The target is a GIY-YIG domain-containing protein from Alphaproteobacteria: MSDALQKCDAPQDACFVYVLGCLHKGRTTTYVGWTNDVARRLARHNAGTGARSTRGRTWVLLHVETFATRNEAMSREWHLKRDRAFRKLLAQGVAALA

The starting nanobody, numbered sequentially along the chain: EVQLVESGGGVVQPGGSLRLSCAASGFTFSDYNMYWYRQAAGIERELIASILWLSIASYVDSVKGRFTISRDNSENTMYLQMNSLRAEDTGLYYCARIGPIVTGGRLEPGEAFLYWGQGTLVTVSS

Backbone model:
Amino acid sequence: MSDALQKCDAPQDACFVYVLGCLHKGRTTTYVGWTNDVARRLARHNAGTGARSTRGRTWVLLHVETFATRNEAMSREWHLKRDRAFRKLLAQGVAALA
Amino acid sequence: EVQLVESGGGVVQPGGSLRLSCAASGFTFSDYNMYWYRQAAGIERELIASILWLSIASYVDSVKGRFTISRDNSENTMYLQMNSLRAEDTGLYYCARIGPIVTGGRLEPGEAFLYWGQGTLVTVSS
């Protein structure tokens, strides 16, 4: 009863849903994930040790939301992965000028 | 109503510095992700930096090491410190609020997905 609550619901263990963006082959691409440590997760994606779909690219953190529980974060992640209009708006202008 | 007002733009020489401000009102500033975009002539707006909930900052490669984004939640203000300015940094600089309240992730009825300020002009020229 108490154990799952302690892993994600403590203030220092908050759950995050995030959106990353990158420019790849002239197109803006997004990635949606969840984590309990956004900075560490971004570093892993950029070092090529994140998800297979994020390897070989440089990612910028575009968006974050926080939730008290893992189940809430996973549910939101699922919805964000299917909300292409929201992700496209966030990704506008990710391309950097040289 | 949500309002974002940029200030601090001006004319500077290459290598110079400017500090931009974005004064926010009409919402609980600390609960939202905030962004700086810029727009040079003939180009679409581009993201340059974000400062997210808990002051997590992120930058595109072209400004890393030169620009610093920050926020002061007690003054409802976001800042962009711009150092080592180059001619390519010339443009209109916009602050933006994009997306819902960070906690719980829900837009309220009548709330817009995206709010822009009117922009502040930065000109880097010798």
């Amino acid at each position: 009863m108490s154990d799952a609550l302690q892993k994600c619901d403590a203030p220092q263990d908050a759950c995050f849903v995030y959106v990353l963006g990158c420019l790849h082959k002239g197109r803006t691409t997004t990635y949606v994930g969840w984590t309990n440590d956004v900075a560490r997760r971004l570093a892993r994606h950029n070092a090529g040790t994140g998800a297979r779909s994020t390897r070989g690219r440089t990612w910028v953190l575009l968006h974050v939301e926080t939730f008290a529980t893992r189940n809430e974060a996973m549910s939101r992640e699922w919805h964000l992965k299917r909300d292409r209009a929201f992700r496209k708006l966030l990704a506008q202008g990710v391309a950097a000028l040289a | 109503e949500v309002q974002l007002v940029e200030s601090g733009g001006g004319v500077v020489q290459p290598g110079g510095s400017l500090r931009l401000s974005c004064a926010a009102s009409g919402f609980t500033f600390s609960d939202y992700n905030m962004y700086w975009y810029r727009q040079a002539a003939g180009i679409e707006r581009e993201l340059i930096a974000s400062i997210l909930w808990l002051s997590i900052a992120s930058y595109v490669d072209s400004v890393k090491g030169r620009f610093t984004i920050s926020r002061d939640n007690s003054e409802n203000t976001m800042y962009l410190q711009m150092n080592s300015l180059r001619a390519e940094d010339t443009g209109l600089y916009y602050c933006a609020r994009i997306g819902p309240i960070v906690t719980g992730g829900r837009l309220e009825p009548g709330e817009a997905f995206l709010y822009w300020g009117q922009g502040t002009l930065v000109t880097v020229s010798s």

All structures and binding changes here are computational predictions, not measurements.

## Round 1: I98L + F113R

Both mutations were in CDR3, where I98 grazed target H63 and L90, and F113 rested against the target's helical residues F86 and L89. The variant was a far poorer predicted binder, with no reliable pose. Putting a charge against that hydrophobic patch was a plausible cause, though I98L may have contributed.

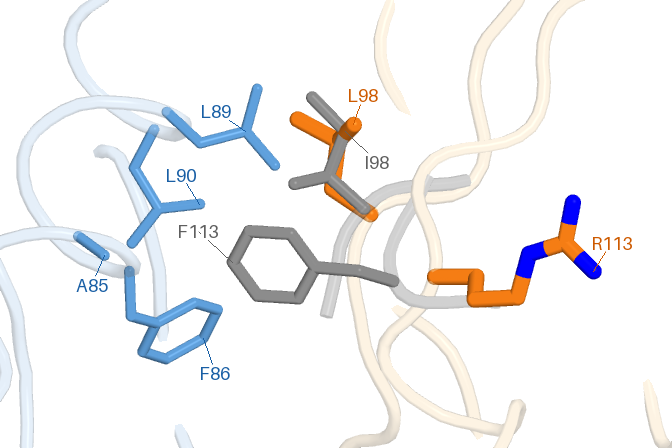
I98L + F113R overlaid on the baseline pose near target F86, L89 and L90, with old side chains gray, new ones orange and target residues blue. The close-ups each come from a single predicted structure, whose polar contacts are dashed; the text goes by what most predictions agree on, which may be fewer bonds.

## Round 2: N33I + V102I

N33 in CDR1 hydrogen-bonded to the backbone of target V64, while V102 in CDR3 lay against target E65 and T66, sharing a backbone hydrogen bond with the latter. The pair was predicted to diminish binding and left the pose uncertain. Isoleucine cannot replace asparagine's side-chain hydrogen bond, which may explain part of the loss.

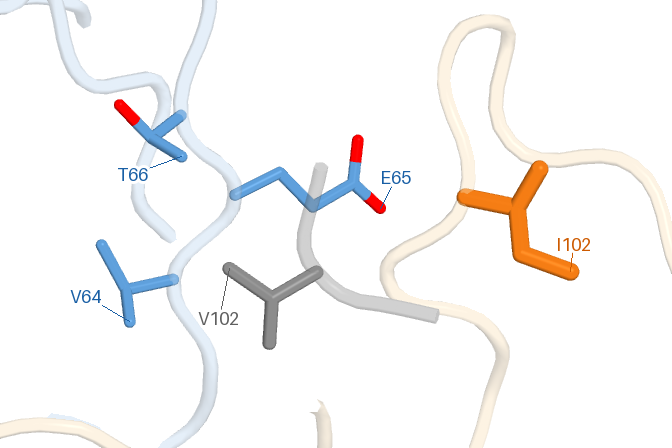
V102I on the baseline pose, beside target V64, E65 and T66.

## Round 3: G104W

G104 in CDR3 also made a backbone-to-backbone hydrogen bond with target T66. Tryptophan here was predicted to diminish binding sharply, and no dependable pose emerged. The loop probably needed glycine's small size or flexibility to lie against the target strand.

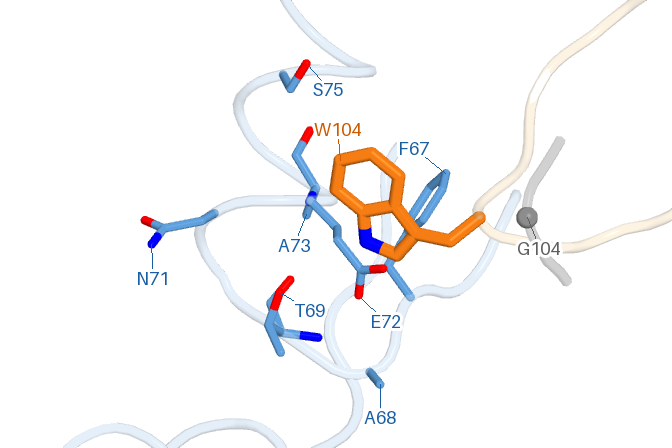
G104W on the baseline pose, near target F67, A68, T69 and E72.

## Round 4: W53E + P100Y

W53 in CDR2 covered target F16 and T66, and P100 in CDR3 sat against target H63 and F86. Together the mutations made a much poorer predicted binder that could not be placed confidently. Glutamate likely gave up aromatic packing, while tyrosine may have crowded the interface or reshaped the loop.

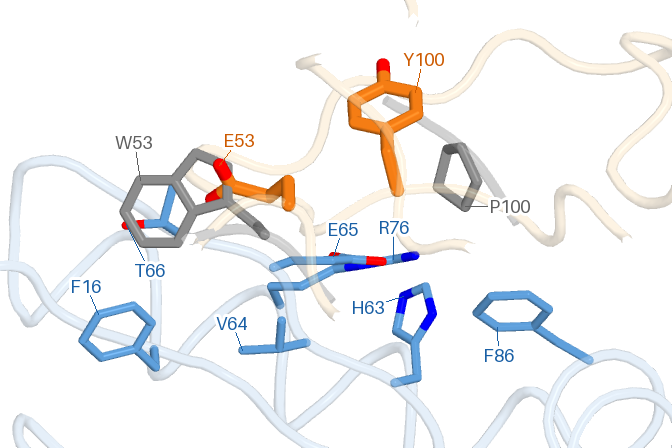
W53E + P100Y overlaid near target F16, H63, T66 and F86.

## Round 5: S58D + P100I

S58 in CDR2 touched target V60 and hydrogen-bonded to the backbone of target L61; P100 met target H63 and F86. These mutations were predicted to diminish binding greatly, with no trustworthy pose. If serine donated its hydrogen bond, a charged aspartate could not do the same, although losing the proline could also account for the result.

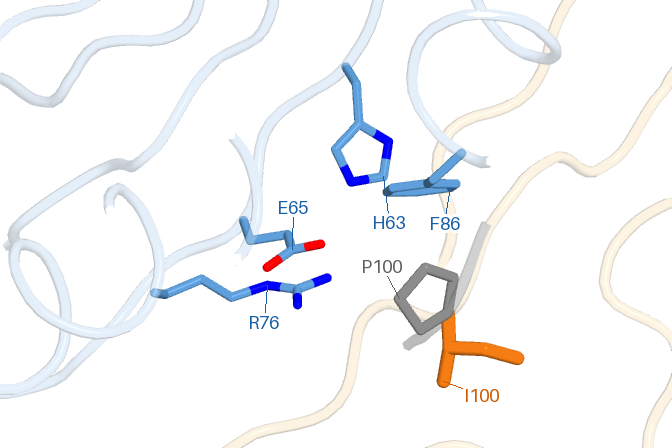
P100I on the baseline pose, among target H63, E65, R76 and F86.

## Round 6: L52I + P100M

L52 in CDR2 leaned on target strand residues L61 and V64, and P100 on target H63 and F86. The result was a far poorer predicted binder without a clear pose. Both replacements were hydrophobic, which suggests that shape or backbone geometry mattered at one or both sites.

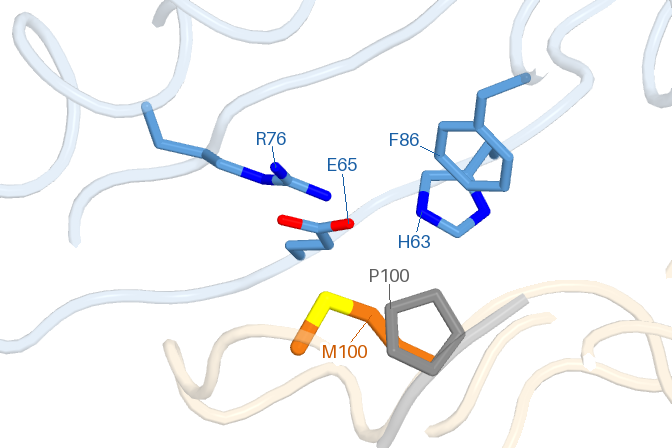
P100M overlaid beside target H63, E65, R76 and F86.

## Round 7: S58N + I98S

This round changed the serine bonded to target L61 and the isoleucine that brushed target H63 and L90. It was predicted to diminish binding severely, and the pose was unresolved. Asparagine may have been too long for serine's hydrogen bond, and serine too small and polar to stand in for isoleucine.

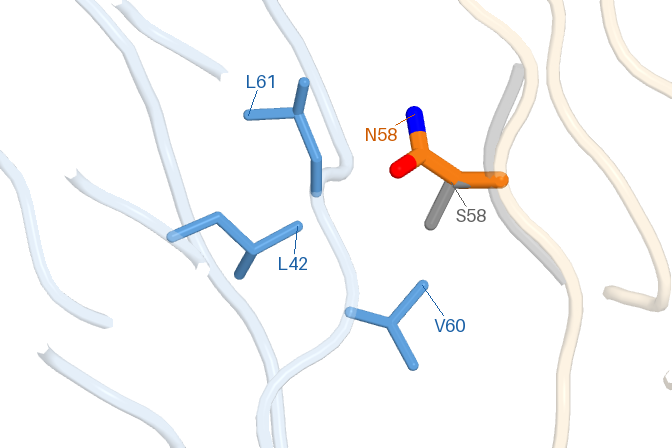
S58N on the baseline pose, near target L42, V60 and L61.

## Round 8: Y35R + G105L

Y35 in CDR1 both packed against target L62 and hydrogen-bonded to its backbone, whereas G105 in CDR3 only skimmed target E65 and R76. A much poorer predicted binder resulted, again lacking a reliable pose. Arginine probably suited the leucine-rich surroundings badly, but its effect could not be separated from that of G105L.

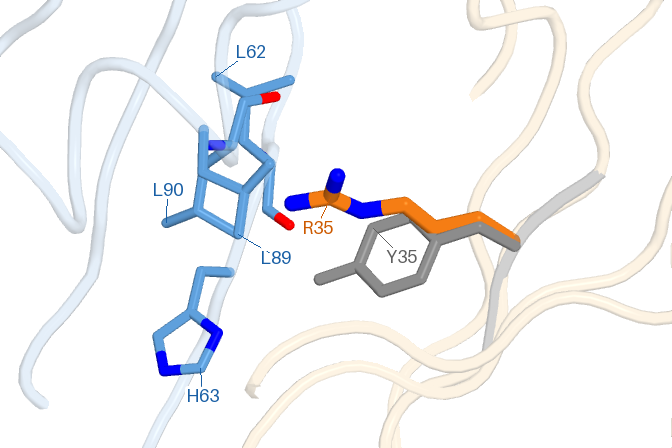
Y35R overlaid among target L62, H63, L89 and L90.

## Round 9: Y59M + G105Y

Both old residues made only light contact, Y59 in CDR2 with target V60 and G105 with target E65 and R76. The combination was predicted to diminish binding, so the starting design remained the baseline. The new pose was uncertain, and such slight original contacts did not explain the loss.

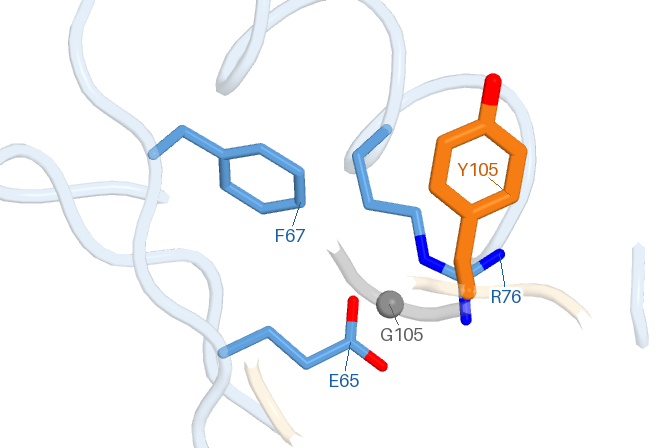
G105Y on the baseline pose, near target E65, F67 and R76.

## Round 10: T103R + F113Y

In CDR3, T103 grazed target T66, and F113 lay against target F86 and L89. This variant was a better predicted binder, and both mutations entered the baseline.

R103 still only brushed target T66, and Y113 lightly touched target R76 and F86, but the pose shifted. Binder Y35 traded packing against target L62 for L90 and gained a hydrogen bond to target H63, while framework Y37 bonded to the backbone of target L89. The gain may have come from this repositioning, and neither mutation can be credited alone.

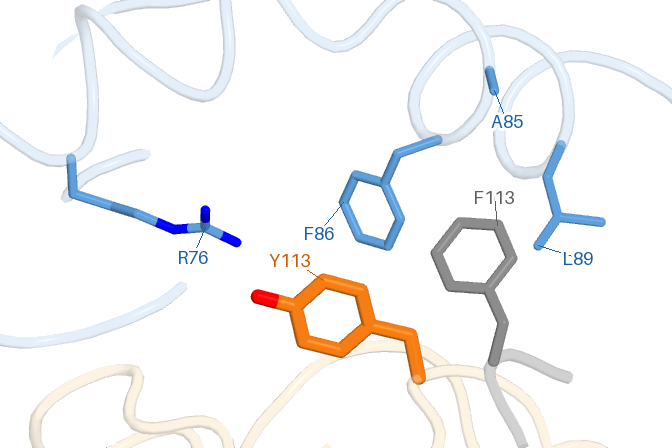
F113Y beside target R76, F86 and L89.

## Round 11: Y35V + L54D

Y35 now hydrogen-bonded to target H63 and the L62 backbone and touched target L90; L54 in CDR2 had no consistent contact. The mutations were predicted to diminish binding heavily, leaving no convincing pose. Valine lacks tyrosine's reach and hydroxyl, making it the likelier cause, though the added charge was not tested separately.

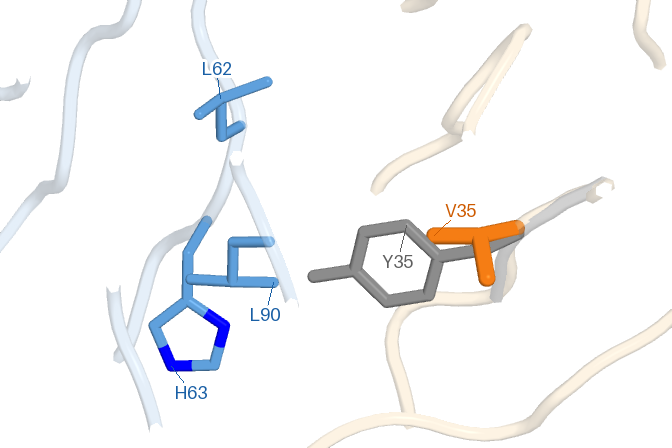
Y35V on the baseline pose, near target L62, H63 and L90.

## Round 12: S58Y + I98E

In this baseline, S58 bonded to the backbone of target L61, and I98 nestled among target F86, L89 and L90. Replacing both gave a far poorer predicted binder with an unresolved pose. Burying glutamate in that hydrophobic patch was probably costly, and tyrosine may not have fitted in serine's space.

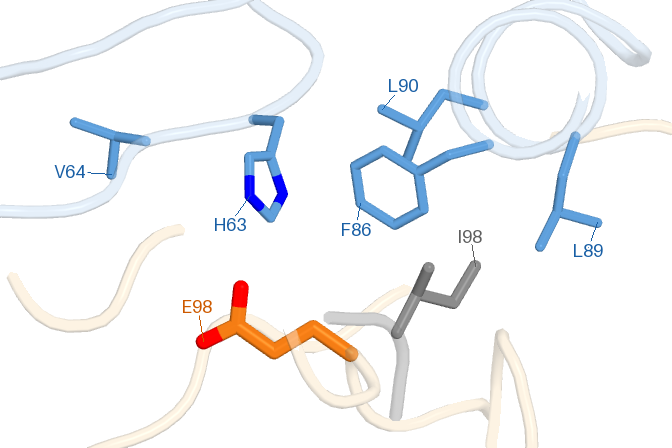
I98E overlaid among target H63, F86, L89 and L90.

## Round 13: G105Q

G105 made glancing contact with target E65, T66 and F67. Glutamine there was predicted to diminish binding and was not kept.

Q105 hydrogen-bonded to the backbone of target T66 and packed against target F67, and binder Y37 and S58 also gained contacts. However, binder Y35 lost its hold on target H63 and L90, and binder V60 left target V94. The new contacts apparently did not repay those losses or the cost of replacing a flexible glycine.

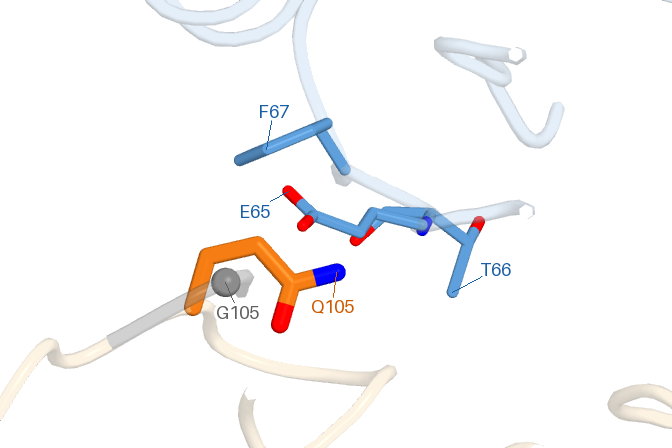
G105Q beside target E65, T66 and F67.

## Round 14: N33Y

N33 hydrogen-bonded to target H63 as well as the V64 backbone. This mutation alone made a much poorer predicted binder, with no dependable pose. A bulky ring likely could not reproduce the short amide's bonds so close to the strand.

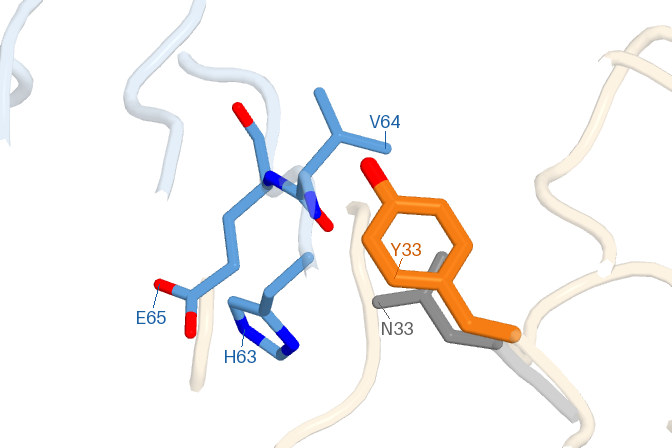
N33Y on the baseline pose, near target H63, V64 and E65.

## Round 15: L114S

L114 in CDR3 rested against target L89. Serine was predicted to boost binding and was carried into the baseline.

S114 kept that contact. Binder Y35 regained its packing against target L62, and binder Y37 reached target G93 and hydrogen-bonded to the L90 backbone. Y35 lost its bond to target H63, and binder V60 its contact with target V94. The smaller side chain may have let the framework settle more snugly against the target helix.

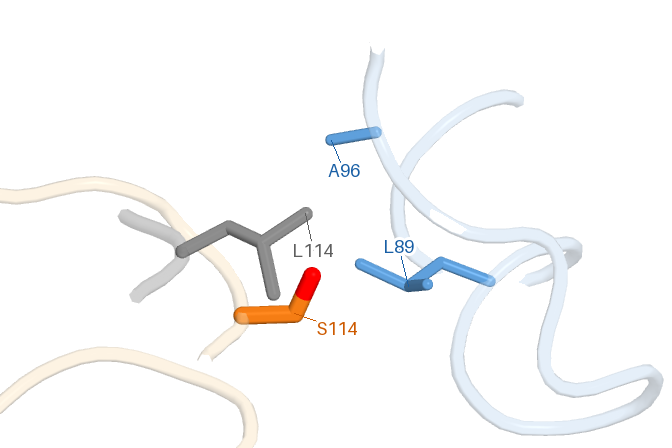
L114S near target L89 and A96.

## Round 16: V102N

V102 sat against target E65 and shared a backbone hydrogen bond with target T66. Asparagine was predicted to diminish binding substantially and was not kept. No reliable pose emerged, but valine favors an extended backbone, so replacing it may have weakened the pairing with the target strand.

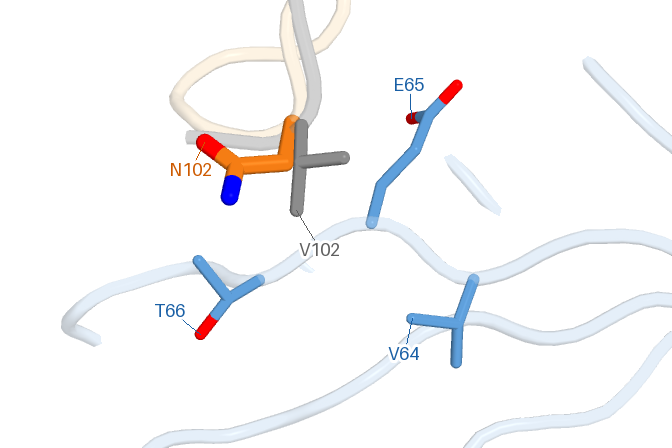
V102N overlaid beside target V64, E65 and T66.

## What the predictions favor

The best design carried T103R + F113Y + L114S and was a far better predicted binder than the start, with a moderately confident modelled interface.

Its sequence: EVQLVESGGGVVQPGGSLRLSCAASGFTFSDYNMYWYRQAAGIERELIASILWLSIASYVDSVKGRFTISRDNSENTMYLQMNSLRAEDTGLYYCARIGPIVRGGRLEPGEAYSYWGQGTLVTVSS

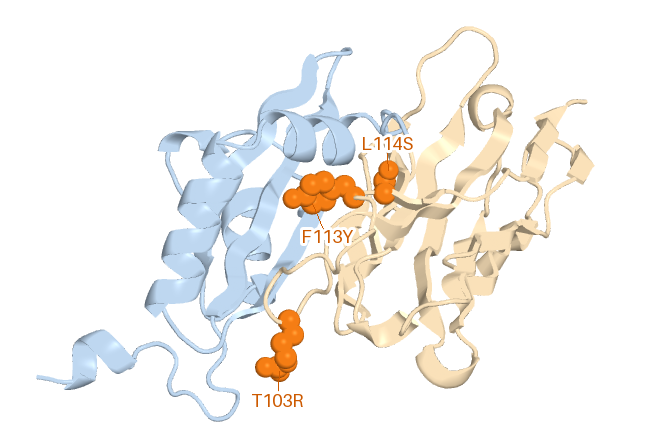
The whole complex, with the target pale blue, the binder pale orange and the side chains from T103R + F113Y + L114S as orange spheres.

The predictions favor a binder that hydrogen-bonds along the target's backbone from L61 to T66. On the nanobody, that means small hydroxyl side chains at S50 and S58, tyrosine at 35, a compact amide at N33, and valine and glycine at 102 and 104 for backbone pairing. Binder L52 and W53 add hydrophobic packing alongside, and P100 probably shapes the loop.

Against target F86, L89, L90 and G93, the favored binder has a hydrophobic I98, an aromatic residue at 113 and a small one at 114, with framework Y37 and W116 also in contact.

The predictions argue most directly against bulky rings at binder positions 33 and 104, asparagine at 102 and glutamine at 105, each tested alone. Paired mutations also suggest avoiding charges at 35, 53, 98 and 113, and leaving S58 and P100 in place.